Scientist: One isoleucine on a strand of the target, the abasic site processing protein from Lactobacillales, pairs its backbone with the CDR-H3 loop of an antibody Fv.

The target is: MCGRYLYDKNEQILFDYYEEITSRGVDVSDLKDGTIYPSNQVVTLGANPEGKIVPGITRWGFTGFKPSQLMINARVETVREKKTFQGPFEDQRIVFPMSAFFEFSEDKEAYTFSDSGRVIYVGGFYRIYPDKKTGQKQAESIILTTEPDEVVRPIHNRMPLLIPQADIAKWILDDGFAFNYQKPTHQQLEPTKMS

The starting Fv is: VH: QVQLVQSGAEVRKPGASVTVSCKTSGYTFTSYLDVWVRQAPGQGLEWMGVIIPLNGKTYFAQKFKGRVTLTRDTSTSTVFMELSSLRSDDTAIYYCARRPLYLSSTSDGPYKEFWGQGTLVTVSS VL: DIVMTQSPLSLPVTPGEAASISCRSSQSVYHFFEGNVLDWYLQKPGQSPQLLIYLASNRATGVPHRFSGSGSGTEFTLKISRVEAEDVGVYYCMQLKSGQTFGQGTKVEIK

Backbone model:
Amino acid sequence: MCGRYLYDKNEQILFDYYEEITSRGVDVSDLKDGTIYPSNQVVTLGANPEGKIVPGITRWGFTGFKPSQLMINARVETVREKKTFQGPFEDQRIVFPMSAFFEFSEDKEAYTFSDSGRVIYVGGFYRIYPDKKTGQKQAESIILTTEPDEVVRPIHNRMPLLIPQADIAKWILDDGFAFNYQKPTHQQLEPTKMS
Amino acid sequence: QVQLVQSGAEVRKPGASVTVSCKTSGYTFTSYLDVWVRQAPGQGLEWMGVIIPLNGKTYFAQKFKGRVTLTRDTSTSTVFMELSSLRSDDTAIYYCARRPLYLSSTSDGPYKEFWGQGTLVTVSS
Amino acid sequence: DIVMTQSPLSLPVTPGEAASISCRSSQSVYHFFEGNVLDWYLQKPGQSPQLLIYLASNRATGVPHRFSGSGSGTEFTLKISRVEAEDVGVYYCMQLKSGQTFGQGTKVEIK
């Protein structure tokens, strides 16, 4: 289960997304970079009302039944079968840009997966939902997972749904593409065991 | 050099339809949104709709739903706006404009818009 | 639809003076992904419209620094610090939150 990733602003593309958001005069006091955890406010890419793809802030995790519970992942194979996820997946798809993601083996050893310094884009979706404690509406997001590829499989039995950079617009805007996109990518991820 | 060239002026009778074309050169057609705005004589600007050439998806202002159609031909980098059931108050200059699909270009800045020259459509009996 | 109301509708100015145009929306134009989705356009006499300010406060490419935008939610302002003769024309605000609508326009003229 993907529960941690890296957003390294030393990469120019990730820096540019972050700075685009901060230049808009919106509240960015809680926007995170570096190591990203569930419940953090994060950079995501999604469509505006005209269909332009723009960076925006989402809080990673759907509020569960109890206020302290977060649903942070959804399995792409069944996402359209789950009442809570179907609408957001069909209408409000996003990607999570990142430097690397973390997975933990059965033995609790941590690994990072990166793409030779290139940005990784992970498929997801969001909803606008009130915080049950405060009543304030916010964008909540979920990362999609899929079956692991040959690089991740020795470490963990799921991986983030990778979206090729050239397909980001189709993923977000084209239902025919997105609803049929379930297979593992063939990107050559590099595993690094954490010391 | 980016250019948006619109088709020439049109005259129509009430009840007819009109098609205005907007041809782009100089950039990748599918990297942009194509927006339509009109302006009646002596009046302000009125947003009509948008098409995303990448997948052909459209959105329209409520006033025009059911009467306006936007289509694209990717092989010629051209968008077509058709307005049907014309009335005399549809007399206006019709503009196409291109907005980037992404905000990622740093060489051109975050927002660079290109506008066509406008097409006068006159509806009279 | 979100109704955009501009004030004033006519603004005669002397070159070198500051000018200020307000725009009020009937509903908030705040979009969670982009922020305040309020753009300003200038249409010079006989020309197509041109984008000046996007997302309330950001200058479009090539727009002089004498133009600035501010505001949030339902109230927005375009300021021109020192009006030049080439700034004459009609200024429009436009919201992109819902139903995409222009304001009525503000005609800026040299008096």

How does the rest fit together?

Colleague: These structures and binding changes all come from computation, not measurement. Numbering runs sequentially along each chain. That isoleucine is target I53, paired with heavy-chain L101. CDR-H2 reaches target A169 and L173, while light-chain F33 in CDR-L1 rests against the target's strands.

Scientist: What happens with heavy-chain R99L and L103T, in CDR-H3?

Colleague: Predicted binding is improved, and this becomes the working design. Position 99 trades a salt bridge with target E50 for packing against E50 and K52. Where leucine lay against target E20 and V54, T103 touches E20 and P55 and hydrogen-bonds to the I53 backbone through both main chain and hydroxyl. That anchoring may help, though neither substitution is isolated.

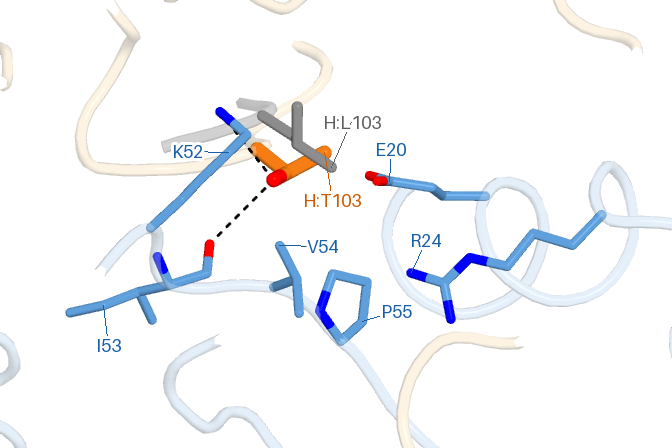
Heavy-chain L103T near target E20 and I53, with the old side chain gray, the new orange and target residues blue. In every panel, a dashed line is a polar contact in that particular model; only those that persist from model to model count as bonds in the text.

Scientist: And heavy-chain S107L in CDR-H3, with light-chain F33W in CDR-L1 and Q100R in CDR-L3?

Colleague: The combination is predicted to be beneficial and is carried forward. W33 covers much of the same surface as phenylalanine, including target G46, G56 and Y126, and adds a hydrogen bond to the V54 backbone, as an indole NH can. R100 turns a glancing contact with target E50 into a salt bridge. Either could contribute; position 107 has no steady contact before or after.

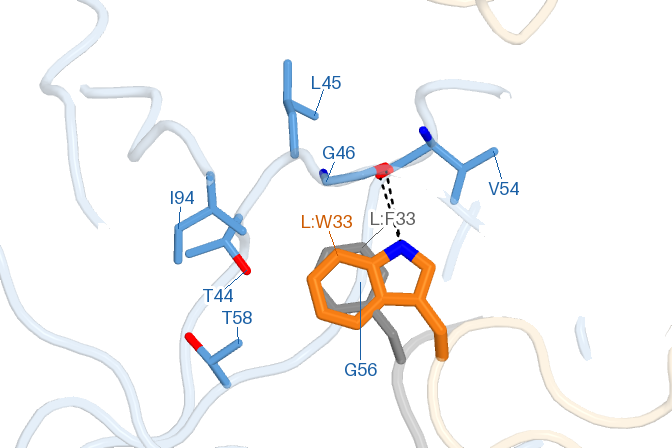
Light-chain F33W among target G46, V54, G56 and T58.

Scientist: What about heavy-chain T103L with light-chain W33L?

Colleague: Predicted binding is reduced, so the working design stays. L103 touches target Y17 and P55 but cannot supply threonine's hydrogen bond to E20. L33 keeps a backbone bond to target R24 but gives up V54 and T58. Both leucines lack the polar groups they replace, which may explain the decline.

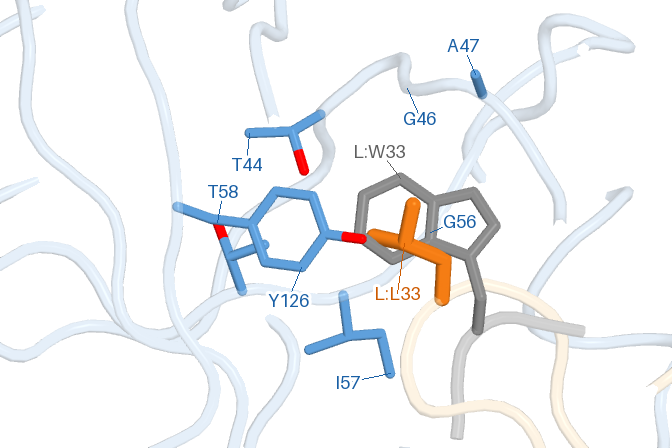
Light-chain W33L near target G46, G56, T58 and Y126.

Scientist: How do heavy-chain T106S and D108Q fare in CDR-H3?

Colleague: They are predicted to boost binding, and both join the working design. Threonine rested against target Y17; serine hydrogen-bonds to it and touches I13. Nearby, heavy-chain S104 gains contact with target Y17 and a hydrogen bond to E20, suggesting the loop settles against these helical residues. Position 108 loses a charge but has no steady contact either way, so its role is unclear.

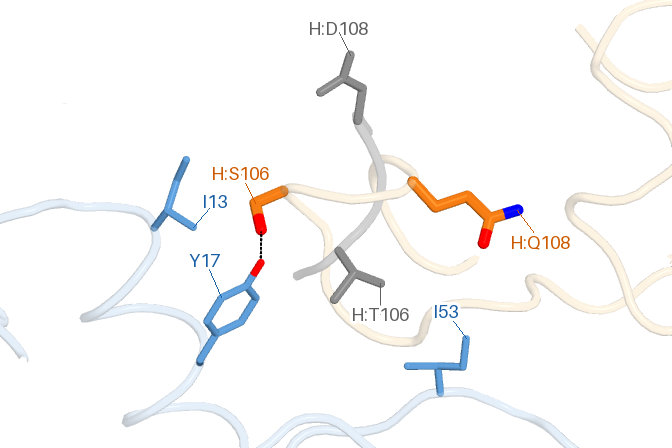
Heavy-chain T106S and D108Q, with target I13, Y17 and I53.

Scientist: What of heavy-chain N55I in CDR-H2 with Y102W in CDR-H3?

Colleague: The modelled interface deteriorates, and neither is kept. I55 touches target L173 and D174 but loses asparagine's bond to the L173 backbone. W102 retains packing on target I53, I168 and A169, without tyrosine's bond to the A169 backbone. Heavy-chain S104 and S106 lose hydrogen bonds too. Nonpolar contact apparently does not compensate.

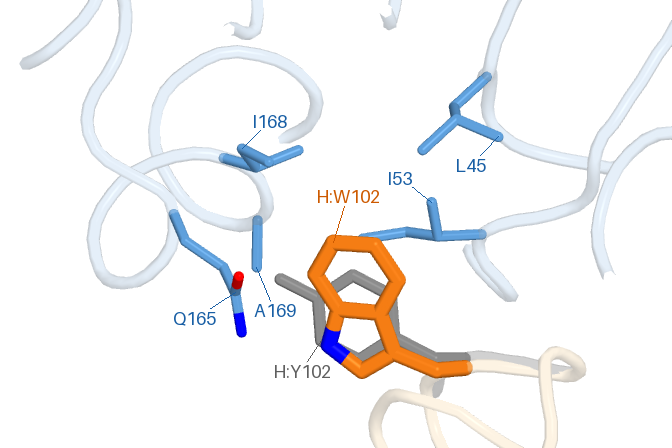
Heavy-chain Y102W beside target I53, I168 and A169.

Scientist: Suppose we take heavy-chain I52F, in CDR-H2, and S106L?

Colleague: That candidate is predicted to be severely damaging and is set aside. F52 settles against target G51, which isoleucine only grazed. L106 touches target Y17, L45 and I53 through P55, but serine's Y17 hydrogen bond and I13 contact disappear. The added bulk may displace the loops, since heavy-chain Y102 also leaves target I168.

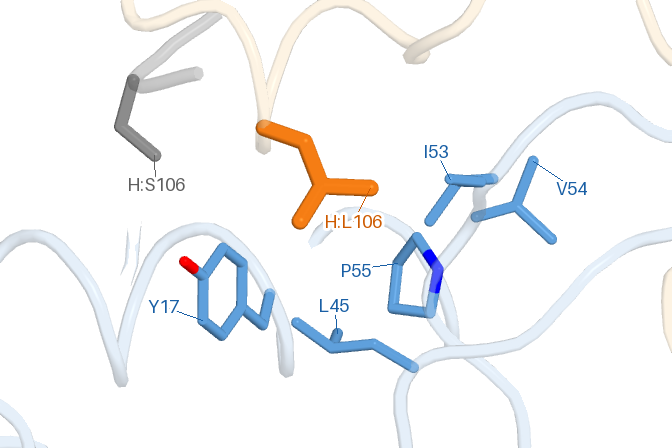
Heavy-chain S106L near target Y17, L45 and P55, with the old binder laid onto the new pose.

Scientist: And heavy-chain Y102L with T103R?

Colleague: Predicted binding is greatly reduced; the working design stands. L102 keeps only target I53, losing I168 and A169. R103 forms a salt bridge with target E20 but surrenders threonine's bonds to the I53 backbone. A favorable charge pair seems insufficient to offset those losses.

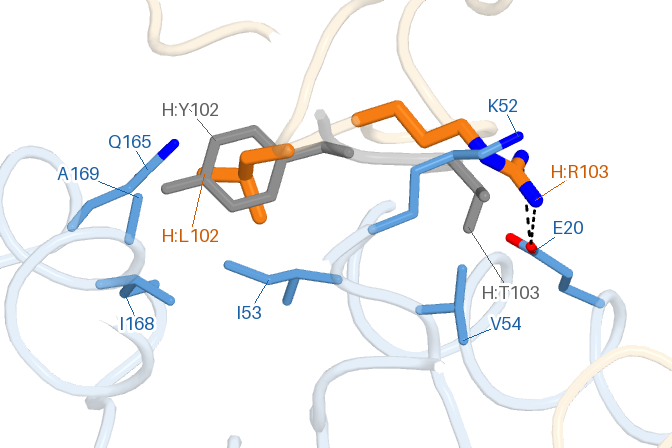
Heavy-chain T103R and Y102L, with target E20, I53, I168 and A169.

Scientist: What do light-chain Y30N in CDR-L1 and L96N in CDR-L3 do?

Colleague: They are predicted to be about neutral and are not adopted. N30 loses tyrosine's contact with target V26, while N96 hydrogen-bonds to target E50, which leucine scarcely reached. Light-chain R100 loses its packing there. The effects may cancel, or each may be small.

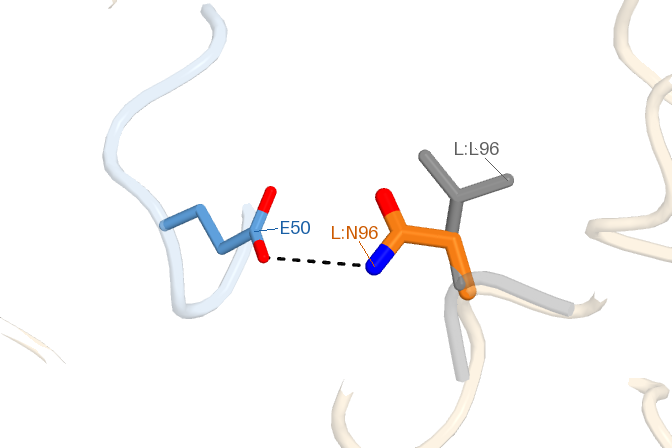
Light-chain L96N beside target E50.

Scientist: How about heavy-chain I52L with light-chain F32H and G35K, the latter two in CDR-L1?

Colleague: These are predicted to diminish binding sharply and are dropped. L52 remains marginal, like isoleucine, and H32 keeps phenylalanine's contact with target I128. K35 presses against target R24 and V26, which glycine only brushed. Crowding or lost backbone freedom could matter, and heavy-chain Y102 leaves target I168 and A169, but the contacts identify no clear cause.

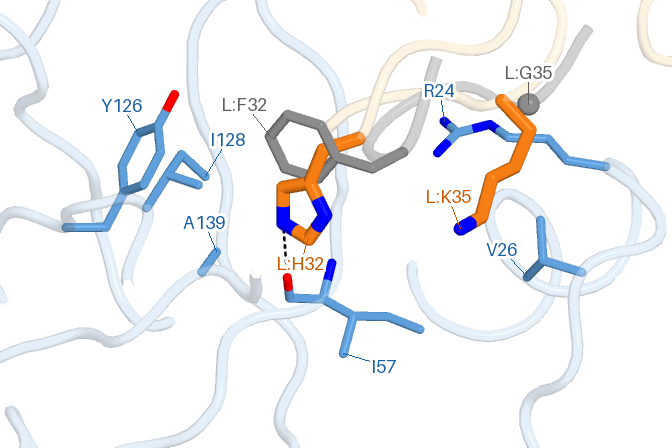
Light-chain F32H and G35K near target R24, V26 and I128.

Scientist: What follows from heavy-chain L54N, in CDR-H2, and T103H?

Colleague: The pair is predicted to be strongly deleterious, leaving the working design unchanged. Leucine spanned target A169, K170, L173 and D174; polar N54 retains only L173. H103 preserves the bond to target E20 and the main-chain pairing with I53, but not the side-chain bond to that backbone. Heavy-chain S104 and S106 lose their hydrogen bonds as well, perhaps because the ring shifts the loop.

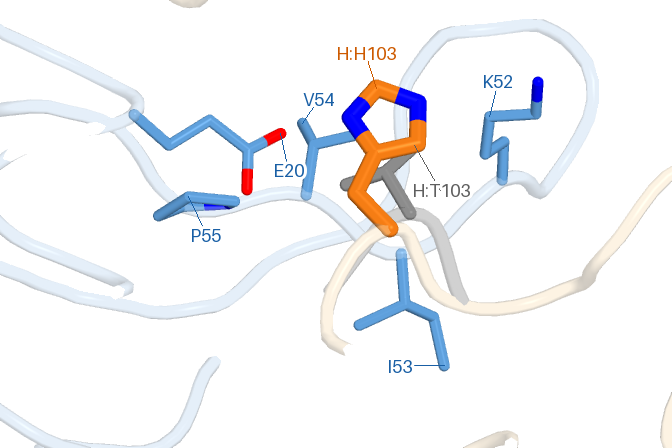
Heavy-chain T103H near target E20, K52 and I53.

Scientist: And heavy-chain T103I with light-chain Y30K and G35L?

Colleague: The modelled interface deteriorates greatly, so none is retained. Isoleucine branches like threonine and keeps the main-chain pairing with target I53, but has no hydroxyl for E20 or the I53 backbone. K30 loses target V26. L35 leans on target R24, while light-chain W33 loses its backbone bond there. Both candidates replacing this glycine do poorly, although each carries other substitutions.

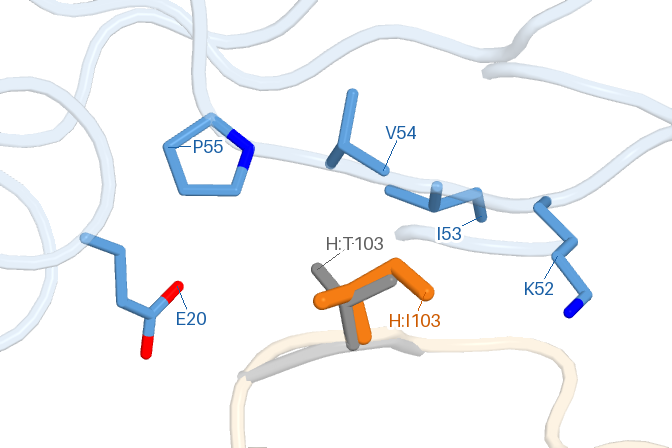
Heavy-chain T103I near target E20, I53 and V54.

Scientist: What about heavy-chain T103P with light-chain L96Y?

Colleague: Predicted binding is reduced, and we keep the working design. Proline has neither a backbone NH nor a hydroxyl. It lies against target Y17 and I53 through P55, but threonine's hydrogen bonds vanish, as does the one from heavy-chain S104 to target E20. Y96 makes fuller contact with target E50 than leucine, apparently without making up the difference.

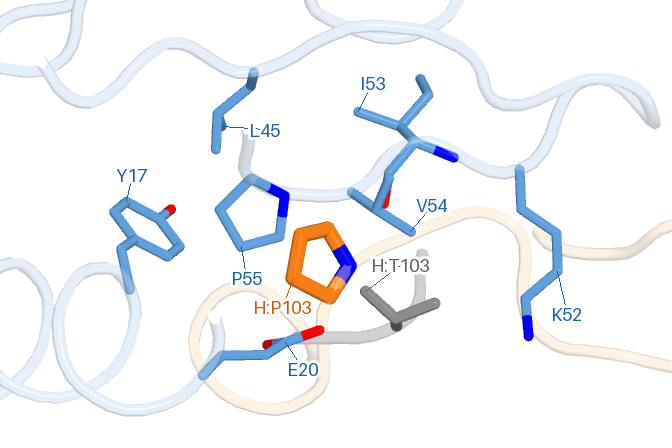
Heavy-chain T103P near target Y17, I53, V54 and P55.

Scientist: How do heavy-chain L54Y, N55F and L101Y turn out?

Colleague: They are predicted to be highly damaging and are not carried forward. Of leucine's partners, Y54 keeps only target K170. F55 touches target K170, L173 and D174 but loses the L173 backbone bond. Y101 maintains main-chain pairing with target I53 yet no longer packs against it. Together, the rings may be too bulky around L173.

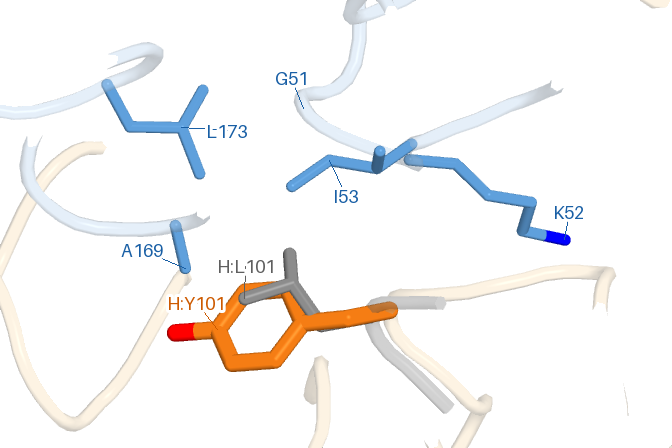
Heavy-chain L101Y near target I53, A169 and L173.

Scientist: And heavy-chain I52N with S104N?

Colleague: Predicted binding is much reduced, so both are discarded. Position 52 stays peripheral, now brushing only target L173. N104 still touches target Y17 but loses serine's bond to E20, and heavy-chain S106 loses its bond to Y17. Polarity alone may not suffice without the right reach, though these modest changes do not fully explain so large a decline.

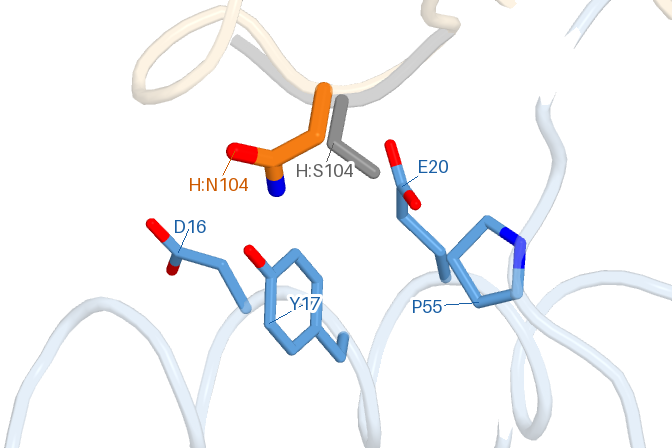
Heavy-chain S104N near target Y17 and E20.

Scientist: What happens with heavy-chain S104V and Y111W, both in CDR-H3?

Colleague: This candidate is predicted to be deleterious and is not kept. V104 touches target Y17 and P55 but cannot hydrogen-bond to E20. W111 makes no steady contact, whereas tyrosine both packed against and hydrogen-bonded to target K52. Either missing hydroxyl could matter.

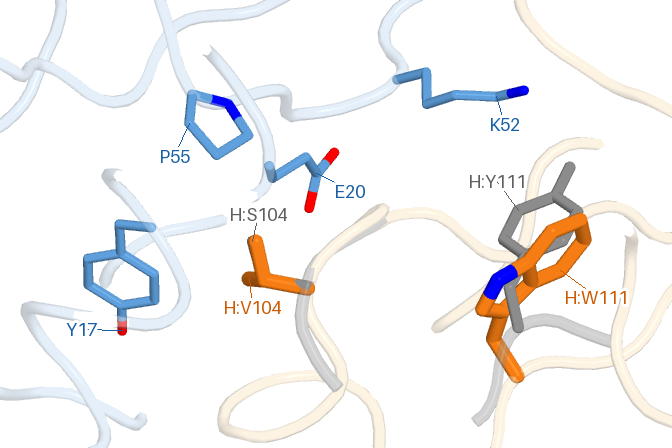
Heavy-chain S104V and Y111W, with target Y17, E20, K52 and P55.

Scientist: Which design comes out best overall?

Colleague: The one carrying heavy-chain R99L, L103T, T106S, S107L and D108Q with light-chain F33W and Q100R. Its predicted binding is greatly improved over the start, and its modelled interface is confident. Heavy-chain L107 now touches target Y17 and Q165.

Its sequence is: VH: QVQLVQSGAEVRKPGASVTVSCKTSGYTFTSYLDVWVRQAPGQGLEWMGVIIPLNGKTYFAQKFKGRVTLTRDTSTSTVFMELSSLRSDDTAIYYCARLPLYTSSSLQGPYKEFWGQGTLVTVSS VL: DIVMTQSPLSLPVTPGEAASISCRSSQSVYHFWEGNVLDWYLQKPGQSPQLLIYLASNRATGVPHRFSGSGSGTEFTLKISRVEAEDVGVYYCMQLKSGRTFGQGTKVEIK

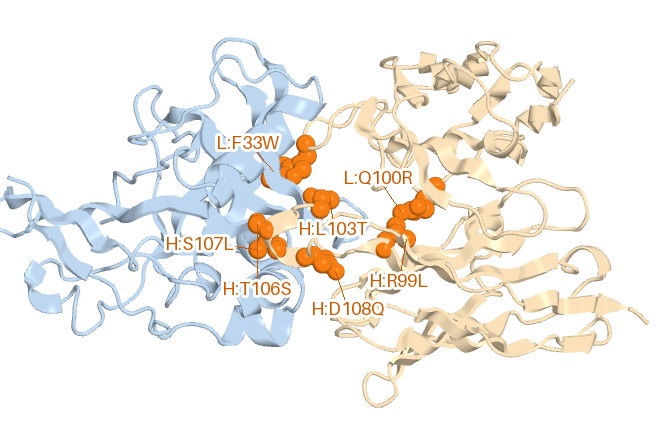
The whole final complex, with the target pale blue, the binder pale orange and side chains differing from the start as orange spheres.

Scientist: So what does this target want from a binder?

Colleague: The predictions favor hydrogen bonds to its backbone, supported by well-fitted packing. On the heavy chain, L101 and T103 pair with target I53, and the small hydroxyl side chains of T103, S104 and S106 engage target E20 and Y17. Heavy-chain Y102 and N55 bond to the backbone of target A169 and L173, with L54 packing alongside, while Y111 holds target K52. On the light chain, the predictions favor tryptophan at 33, covering the strands and bonding to target V54, and a positive charge at 100 facing target E50.

They disfavor exchanging those hydrogen-bonding groups for bulk or nonpolar contact, crowding CDR-H2 with aromatic rings, and replacing heavy-chain I52 or light-chain G35. Because the substitutions always come in groups, each single-position preference remains an inference.